A Minibinder for a Bacterial Histidine Phosphotransferase, Mutation by Mutation

The target is a histidine phosphotransferase from a Flavobacteriaceae bacterium; the sequence used may be one domain of it.

Target sequence: MAYDLKQVEELADGDNEFKVTLVKAFVEEIPQDIQALEEAVNTKDHALTYQMAHKMKPNFMMFGRSDLMLLALSIEKRGKAEESFDEIAESFKELKAQTSLMIKAIVADFSF
Starting minibinder, the first template: SLKEFRREARRVFRFVEENPDSVTPEEMEELFEDLRRVADENSTDDNREEIEFTLEFILSALMFLFNAIRKR

Predicted structure:
Amino acid sequence: MAYDLKQVEELADGDNEFKVTLVKAFVEEIPQDIQALEEAVNTKDHALTYQMAHKMKPNFMMFGRSDLMLLALSIEKRGKAEESFDEIAESFKELKAQTSLMIKAIVADFSF
Amino acid sequence: SLKEFRREARRVFRFVEENPDSVTPEEMEELFEDLRRVADENSTDDNREEIEFTLEFILSALMFLFNAIRKR
């Protein structure tokens, strides 16, 4: 449920220091992305909403969360279509919650 | 191949990490352009999606690292 490192490990190709660097970058970067997306949703900024949701998709894929990538894609599509922020905000609330759990699991596993 | 792209991505990432004071914004743009070119050169119908999300992940991580270095 929490995450899987298959893609990150294939990228690192046995270089454990590089793997740890990528994981550390992820856990530091994603909270900033979530904060930026939250601000876009709260201010009803459709353009920034889809840009931030789009940015986050590769990170979720690299860490084995295609479900969260699809949720981010849903937010991206609704933002690009300029749909109501009621539905966008509901999807964002779930994305934020699941991302927080994911980050907690990674931090615990790597003892950051 | 995807393996070749990954190797180049690792090389570029380590270069930036090991040379924090010598990489200018212009050099970062050149490295990003090089990575995009290598991704395109190694893309096939079978690996395109994986190359694309790997490329975007690496570019985002590099930008994050570069900005963190410059703020120190």

Every structure and every effect described here was computed, and none of it was measured at the bench.

The first mutant carried F53L and F57H, both in helix 3 of the binder. The pair was predicted to be strongly deleterious, and the template was kept. In the template, Phe53 lay against the target's Gln7, Pro58, Met61 and Met62, while Phe57 contacted the target's Leu11, Leu22, Asn59, Met62 and Phe63. The model could not place either replacement with confidence. A likely contributor is the polar ring of histidine, a poor match for so nonpolar a surface, though the pair was not separated.

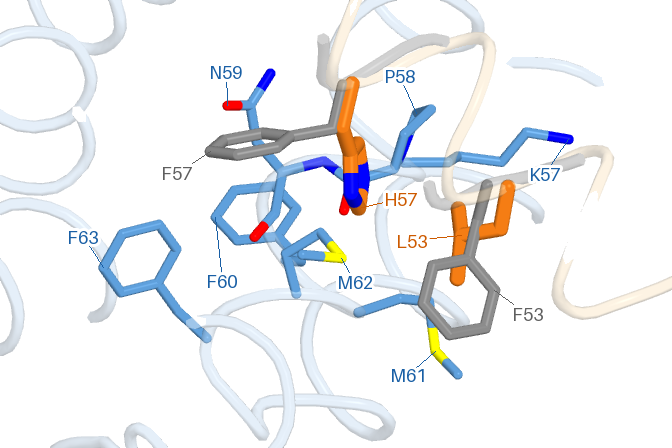
Binder mutations F57H and F53L laid onto the template's pose, with the old side chains in gray, the new ones in orange and target residues, including Pro58, Met61, Met62 and Phe63, in blue. Dashes in these pictures mark polar contacts in a single prediction; the discussion ignores those that don't recur across predictions.

The second mutant combined R10N in helix 1 with F53Y in helix 3. Predicted affinity fell, so the template stayed as it was. Arg10 had formed a salt bridge with the target's Asp13, hydrogen-bonded to the backbone of Leu11, and lain against Leu11, Ala12, Asp13 and Phe18. Asn10 kept only Phe18 from that packing, with hydrogen bonds to the backbone of Leu11 and Ala12. Tyr53 held all of Phe53's contacts and added a hydrogen bond to the target's Gln7. Elsewhere, binder Ser60 lost its hydrogen bond to the target's Lys55. The contacts do not show which change cost more.

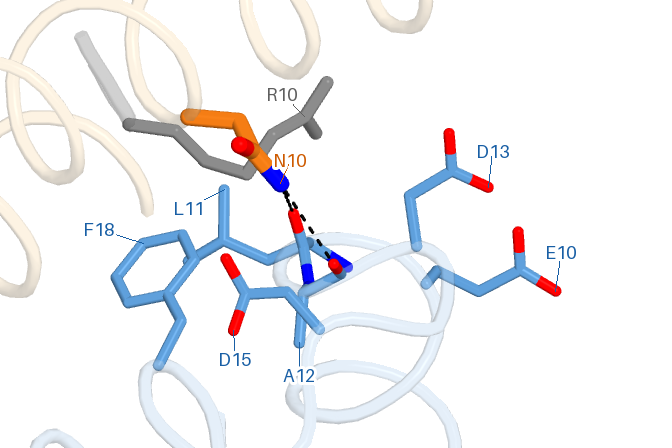
Binder mutation R10N beside the target's Leu11, Ala12, Asp13 and Phe18.

Next came E56G and S60N, both in helix 3. Together they were predicted to be beneficial, and the double mutant became the new template. Glu56 had rested against the target's Pro58, and Gly56 kept only a marginal contact there. Ser60 had hydrogen-bonded to the target's Glu29 and Lys55; Asn60 instead bonded to the backbone of Lys55 and to Asn59, while also lying against Lys55. The gain may reflect the longer, still polar side chain at position 60, but the contribution of E56G cannot be told apart from it.

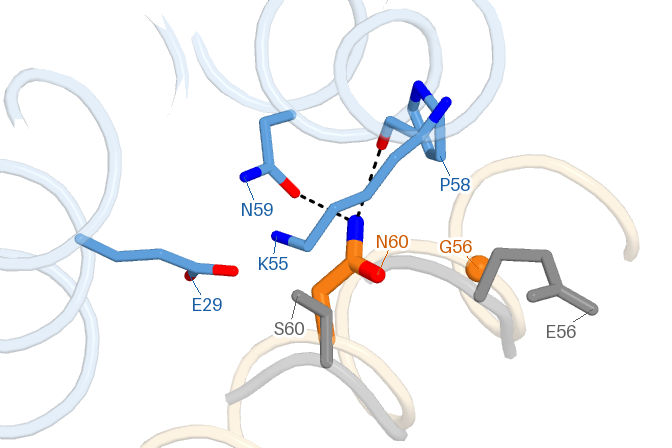
Binder mutations S60N and E56G near the target's Glu29, Lys55, Pro58 and Asn59.

On this new template, R10M in helix 1 was tried with F64Y in helix 3. The mutant was predicted to be deleterious and was not carried forward. Met10, having no charge, lost the salt bridge to the target's Asp13 as well as the hydrogen bond to the backbone of Leu11, and kept only Phe18 as a packing partner. Tyr64 stayed against Ala25, Glu28 and Glu29 of the target, as Phe64 had, and gained a hydrogen bond to Glu28. Whatever that new bond was worth, it did not rescue the pair.

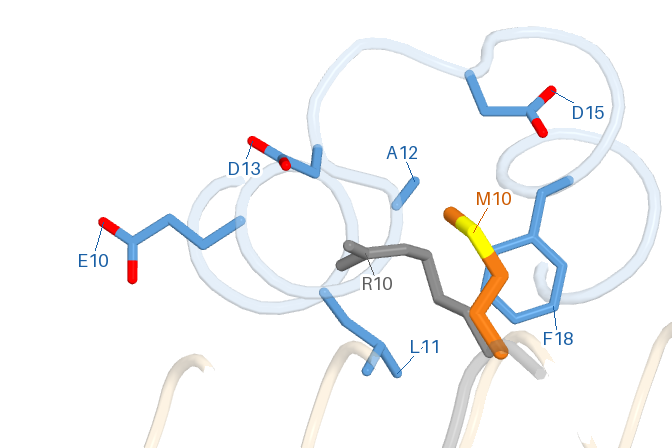
Binder mutation R10M facing the target's Glu10, Leu11, Asp13 and Phe18.

F53A and G56L, again in helix 3, made up the following mutant. Its predicted affinity fell, leaving the template in place. Phe53 had covered the target's Gln7, Pro58, Met61 and Met62, whereas Ala53 made only slight contact with Pro58 and Met62. Leu56 did reach Pro58, which Gly56 had scarcely met. The probable reason for the loss is size: alanine is too small to cover the nonpolar surface that phenylalanine had filled, and the added leucine did not make up for it.

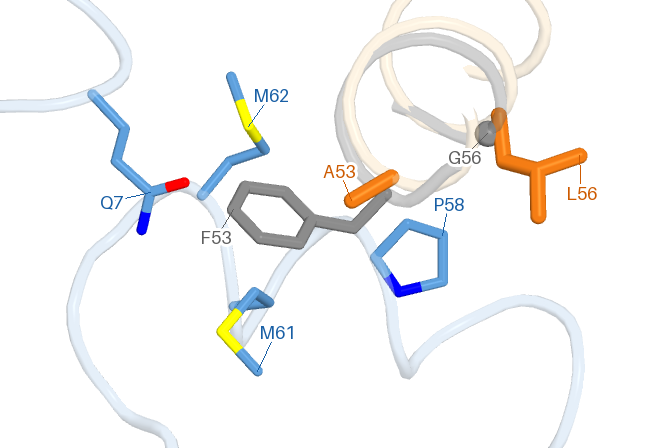
Binder mutations F53A and G56L around the target's Gln7, Pro58, Met61 and Met62.

Two helix 1 positions changed in the mutant with R6I and F13V. This was predicted to be strongly deleterious, and the template was retained. Arg6 had paired with the target's Glu10 in a salt bridge and had also lain against Leu11; Ile6 kept Leu11 alone. Phe13 had contacted the target's Phe18, Thr21 and Leu22, of which Val13 held only Phe18. Binder Arg10 also lost its packing against Leu11 and Ala12. An uncharged residue cannot pair with Glu10, which probably accounts for part of the drop, with the smaller side chain at position 13 perhaps adding to it.

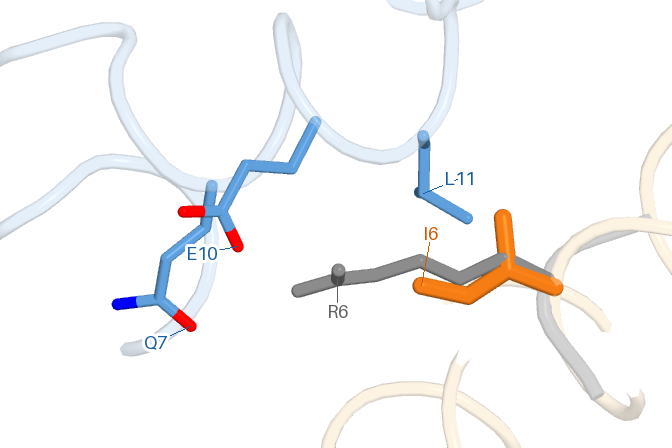
Binder mutation R6I near the target's Gln7, Glu10 and Leu11.

Another helix 1 pair, R10I and F13Y, was predicted to be neutral, so the template did not change. Ile10 gave up the salt bridge with the target's Asp13 and the hydrogen bond to the backbone of Leu11, yet remained against Leu11, Ala12 and Phe18. Tyr13 stayed on Phe18 and Thr21 but left Leu22. Binder Arg14 also came to rest on the target's Phe18. The retained nonpolar packing may have balanced the lost polar contacts, although two mutations acting together could also have offset one another.

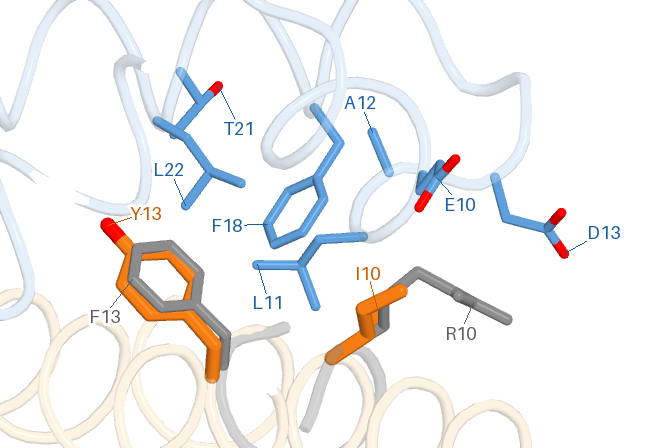
Binder mutations R10I and F13Y among the target's Leu11, Asp13, Phe18, Thr21 and Leu22.

R6V in helix 1 was then joined to F57Y in helix 3. The pair was predicted to be strongly deleterious, and the template was left alone. Val6 still met the target's Leu11 but lost the salt bridge with Glu10. Tyr57, by contrast, kept every target contact of Phe57, added Pro58, and hydrogen-bonded to the backbone of Leu22. The contacts at position 57 therefore offer no explanation. The lost charge pairing at position 6 is the likelier cause, though a hidden cost of the tyrosine cannot be excluded.

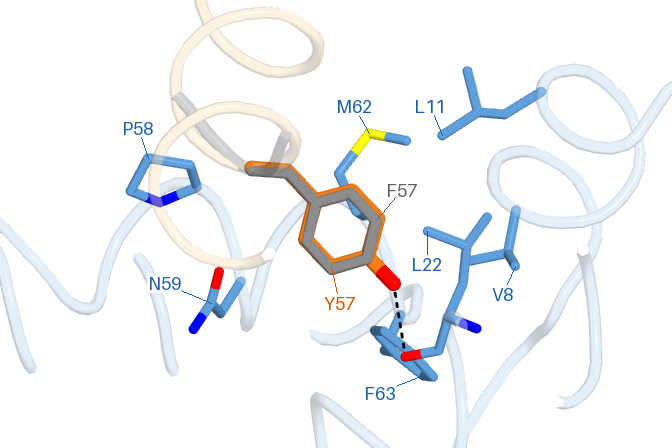
Binder mutation F57Y within the target's Leu11, Leu22, Pro58, Asn59 and Met62.

R14K in helix 1 was paired with F64H in helix 3. Predicted affinity rose, and this mutant became the template. Lys14 preserved the salt bridge that Arg14 had made with the target's Asp15, and it also lay against Phe18. His64 kept Phe64's neighbors, Ala25, Glu28 and Glu29, while gaining a hydrogen bond to Glu28. Binder Phe13 lost its contact with the target's Leu22. A more polar ring may suit the two acidic residues beside position 64, but the two mutations were never tested apart.

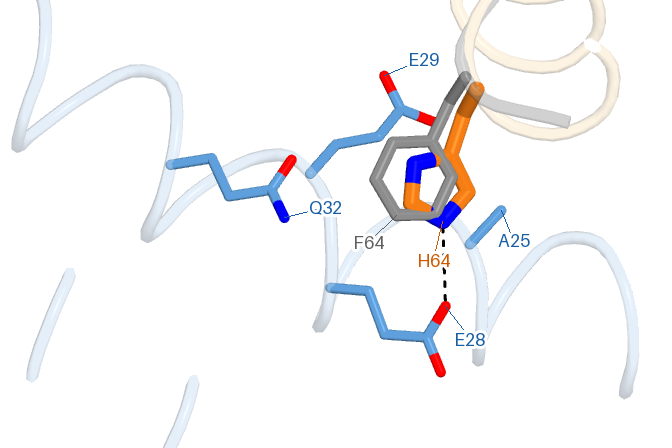
Binder mutation F64H beside the target's Ala25, Glu28, Glu29 and Gln32.

From this template, helix 3 received F53W and A61S. The result was predicted to be neutral, and the template stood. Trp53 remained on the target's Pro58 and Met61, but exchanged Gln7 and Met62 for Lys57 and Met69. Ser61, like Ala61 before it, only grazed Leu22 and Glu29. Tryptophan is also large and aromatic, which probably explains why one set of contacts could replace the other at little net cost.

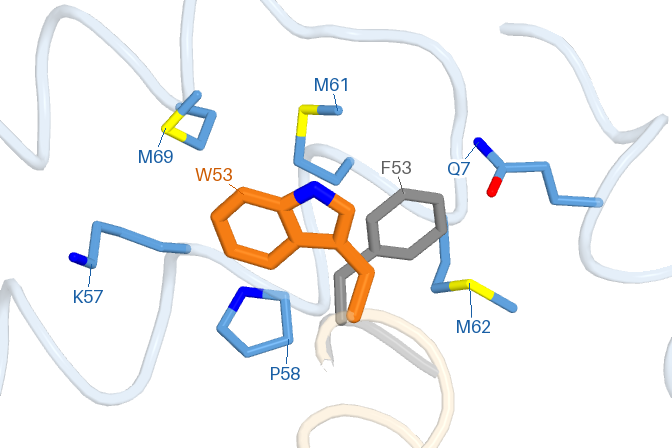
Binder mutation F53W near the target's Gln7, Lys57, Pro58, Met61 and Met69.

T54I and I58L, one helical turn apart in helix 3, came next. They were predicted to be deleterious together, so the template was not replaced. Thr54 had only brushed the target's Leu11 and Met62, and Ile58 had done much the same with Leu11, Phe18 and Leu22. Both Ile54 and Leu58 settled more firmly on Leu11. Elsewhere, binder Arg10 lost Leu11, Phe13 lost Thr21, and Lys14 lost Phe18. Crowding around Leu11 could have displaced these helix 1 contacts, but the structures do not prove it.

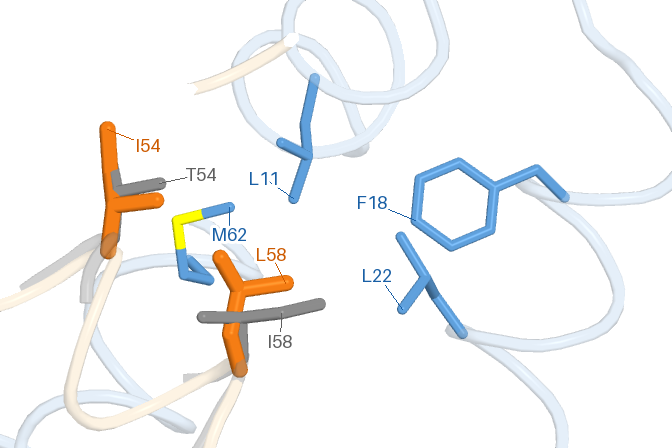
Binder mutations I58L and T54I around the target's Leu11, Phe18, Leu22 and Met62.

The mutant with F13A in helix 1 and I58V in helix 3 was likewise predicted to be deleterious, and the template remained. Phe13 had lain against the target's Phe18 and Thr21; Ala13 retained only Phe18. Val58 contacted Leu11 more closely than Ile58 had, while binder Arg10 lost its packing there. The much smaller side chain at position 13 is a reasonable suspect, since it leaves nonpolar surface less well covered, but I58V was present too.

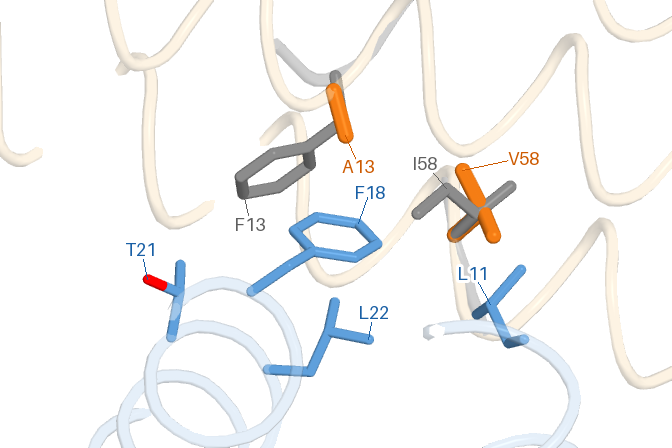
Binder mutations F13A and I58V near the target's Leu11, Phe18, Thr21 and Leu22.

D45E, in a loop of the binder, was combined with F53W in helix 3. No real change in affinity was predicted, and the template was kept. Neither Asp45 nor Glu45 had a steady target contact, and the substitution preserved the negative charge. Trp53 again lay against the target's Lys57, Pro58, Met61 and Met69 in place of Phe53's set of Gln7, Pro58, Met61 and Met62. The outcome fits a conservative change away from the interface joined to a swap of one large aromatic for another.

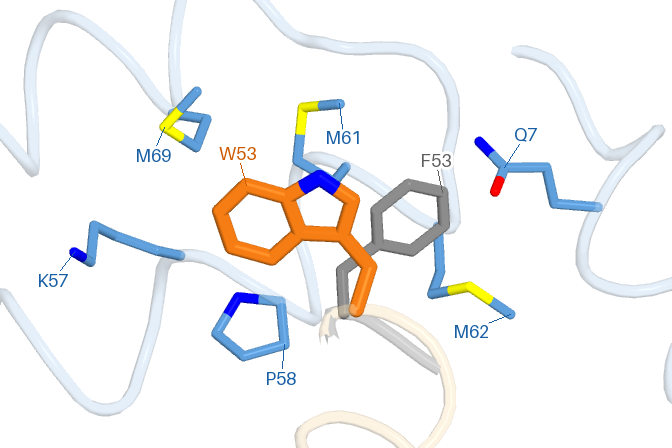
Binder mutation F53W, from the mutant that also carried D45E, with the target's Lys57, Pro58, Met61, Met62 and Met69.

F53W appeared once more, now with A68K farther along helix 3. This mutant was predicted to be neutral and did not displace the template. Trp53 made the same exchange of contacts as before. Ala68 had no steady target contact, whereas Lys68 formed a salt bridge with the target's Glu28. The opposite charges are well matched, yet the new pairing brought no predicted gain, and the contacts do not say why.

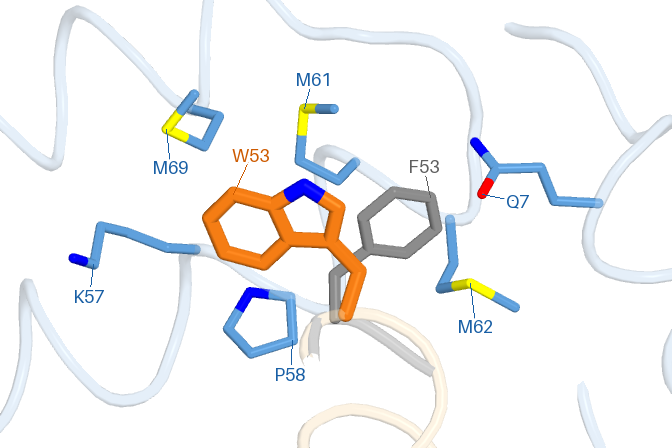
Binder mutation F53W, from the mutant that also carried A68K, beside the target's Gln7, Lys57, Pro58, Met61 and Met69.

F57H returned with a different partner, A61G, both in helix 3. The mutant was predicted to be strongly deleterious, and the template was unaffected. Phe57 had filled a region formed by the target's Leu11, Leu22, Asn59, Met62 and Phe63, while Ala61 had touched Leu22 and Glu29 only lightly. Neither His57 nor Gly61 was placed with confidence. Histidine's polarity is again a plausible source of the loss, and glycine, which tends to loosen helices, may have contributed.

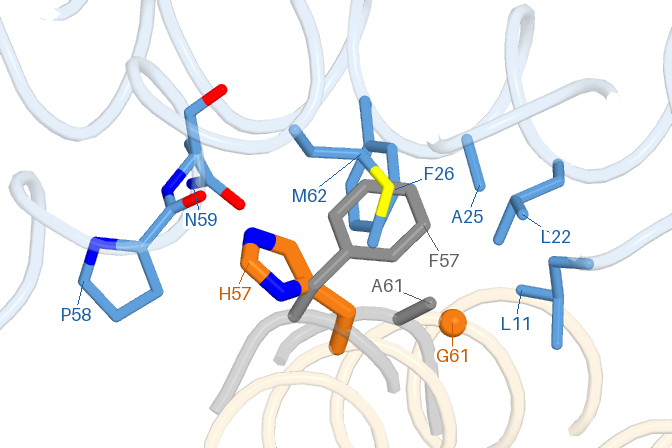
Binder mutations F57H and A61G near the target's Leu11, Leu22, Asn59 and Met62.

R10S in helix 1 and N60M in helix 3 formed the next pair. It was predicted to be neutral, and the template carried on. Ser10 kept the hydrogen bond to the backbone of the target's Leu11 and the contact with Phe18, but lost the salt bridge with Asp13. Met60 gave up Asn60's hydrogen bonds to Asn59 and to the backbone of Lys55, lying instead against Ala25 and Glu29. New hydrogen bonds from binder Arg6 to the target's Gln7 and from His64 to Glu29 may have compensated.

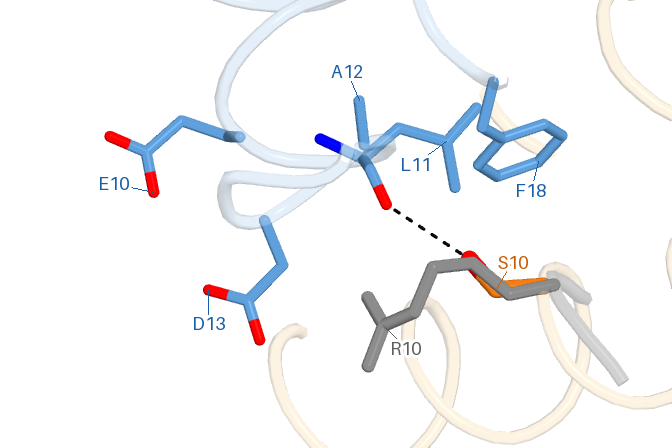
Binder mutation R10S facing the target's Glu10, Leu11, Asp13 and Phe18.

In helix 3, E50K was joined to F53I. The mutant was predicted to be neutral, and the template held its place. Glu50 had hydrogen-bonded to the target's Gln7 while sitting close to Glu10, a residue of like charge. Lys50 had no steady contact, so both the favorable bond and the unfavorable proximity disappeared, which may be why little changed. Ile53 kept the target's Met61 and Met62 but lost Gln7 and Pro58; it is still a sizeable nonpolar side chain.

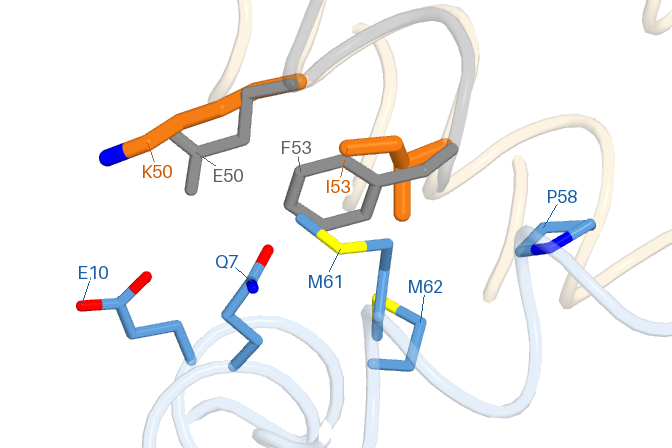
Binder mutations F53I and E50K near the target's Gln7, Glu10, Pro58, Met61 and Met62.

The last mutant carried F53W and F57L, both in helix 3. It too was predicted to be neutral, and the template was not replaced. Trp53 lay against the target's Lys57, Pro58, Met61, Met62 and Met69. Leu57 kept Asn59, Met62 and Phe63 but lost Leu11 and Leu22. Leucine is smaller than phenylalanine but equally free of polar groups, which may be why the position tolerated it here, perhaps with help from the broader tryptophan.

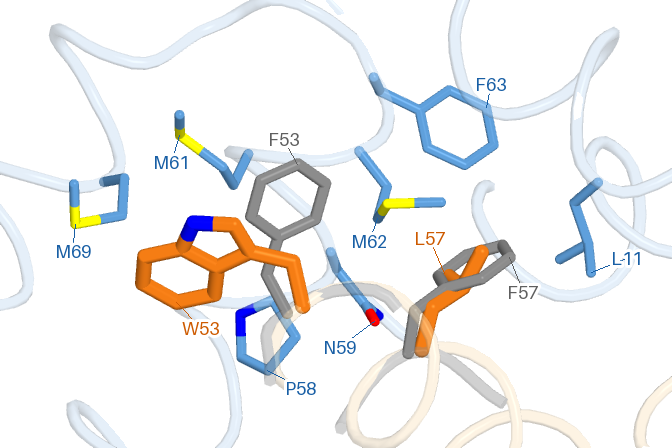
Binder mutations F57L and F53W around the target's Leu11, Asn59, Met61, Met62 and Phe63.

The best design overall was therefore the template formed by R14K and F64H on top of E56G and S60N. Its affinity was predicted to be far higher than that of the starting minibinder, and its interface was modelled with confidence.

Final design: SLKEFRREARRVFKFVEENPDSVTPEEMEELFEDLRRVADENSTDDNREEIEFTLGFILNALMHLFNAIRKR

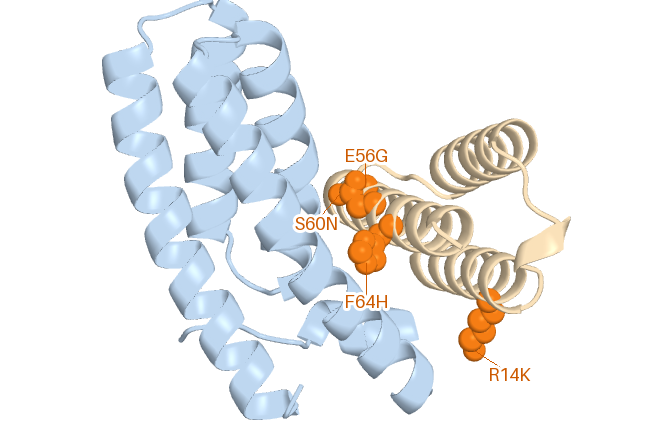
The whole final complex, with the target in pale blue, the binder in pale orange, and the side chains that differ from the start shown as orange spheres.

The predictions favor a binder that presents large nonpolar side chains from helix 3 to the target's Pro58, Met61, Met62 and neighboring residues. At position 53, phenylalanine served well, tryptophan was repeatedly neutral and isoleucine was tolerated in its one pairing, while alanine appeared in a weaker mutant. Position 57 favors phenylalanine; leucine was tolerated alongside F53W, but histidine belonged to a strongly deleterious pair both times.

On helix 1, position 6 appears to want a positive charge opposite the target's Glu10, since both uncharged replacements came in strongly deleterious pairs. Position 13 seems to prefer an aromatic ring against Phe18: tyrosine was tolerated, whereas valine and alanine appeared in losing pairs. Lysine at position 14 keeps the charge pairing with Asp15. Position 10 is less clear, because losing its salt bridge with Asp13 accompanied both neutral and deleterious outcomes.

Around the edge, asparagine at 60 and histidine at 64 belong to the best design, where they meet polar or charged target residues, but each arrived with a partner and neither has been credited alone. The features to avoid are a histidine at 57, a very small side chain at 53 and the loss of charge at 6. An added contact is not enough by itself: the new salt bridge from Lys68 and the closer packing on Leu11 from positions 54 and 58 brought no predicted benefit.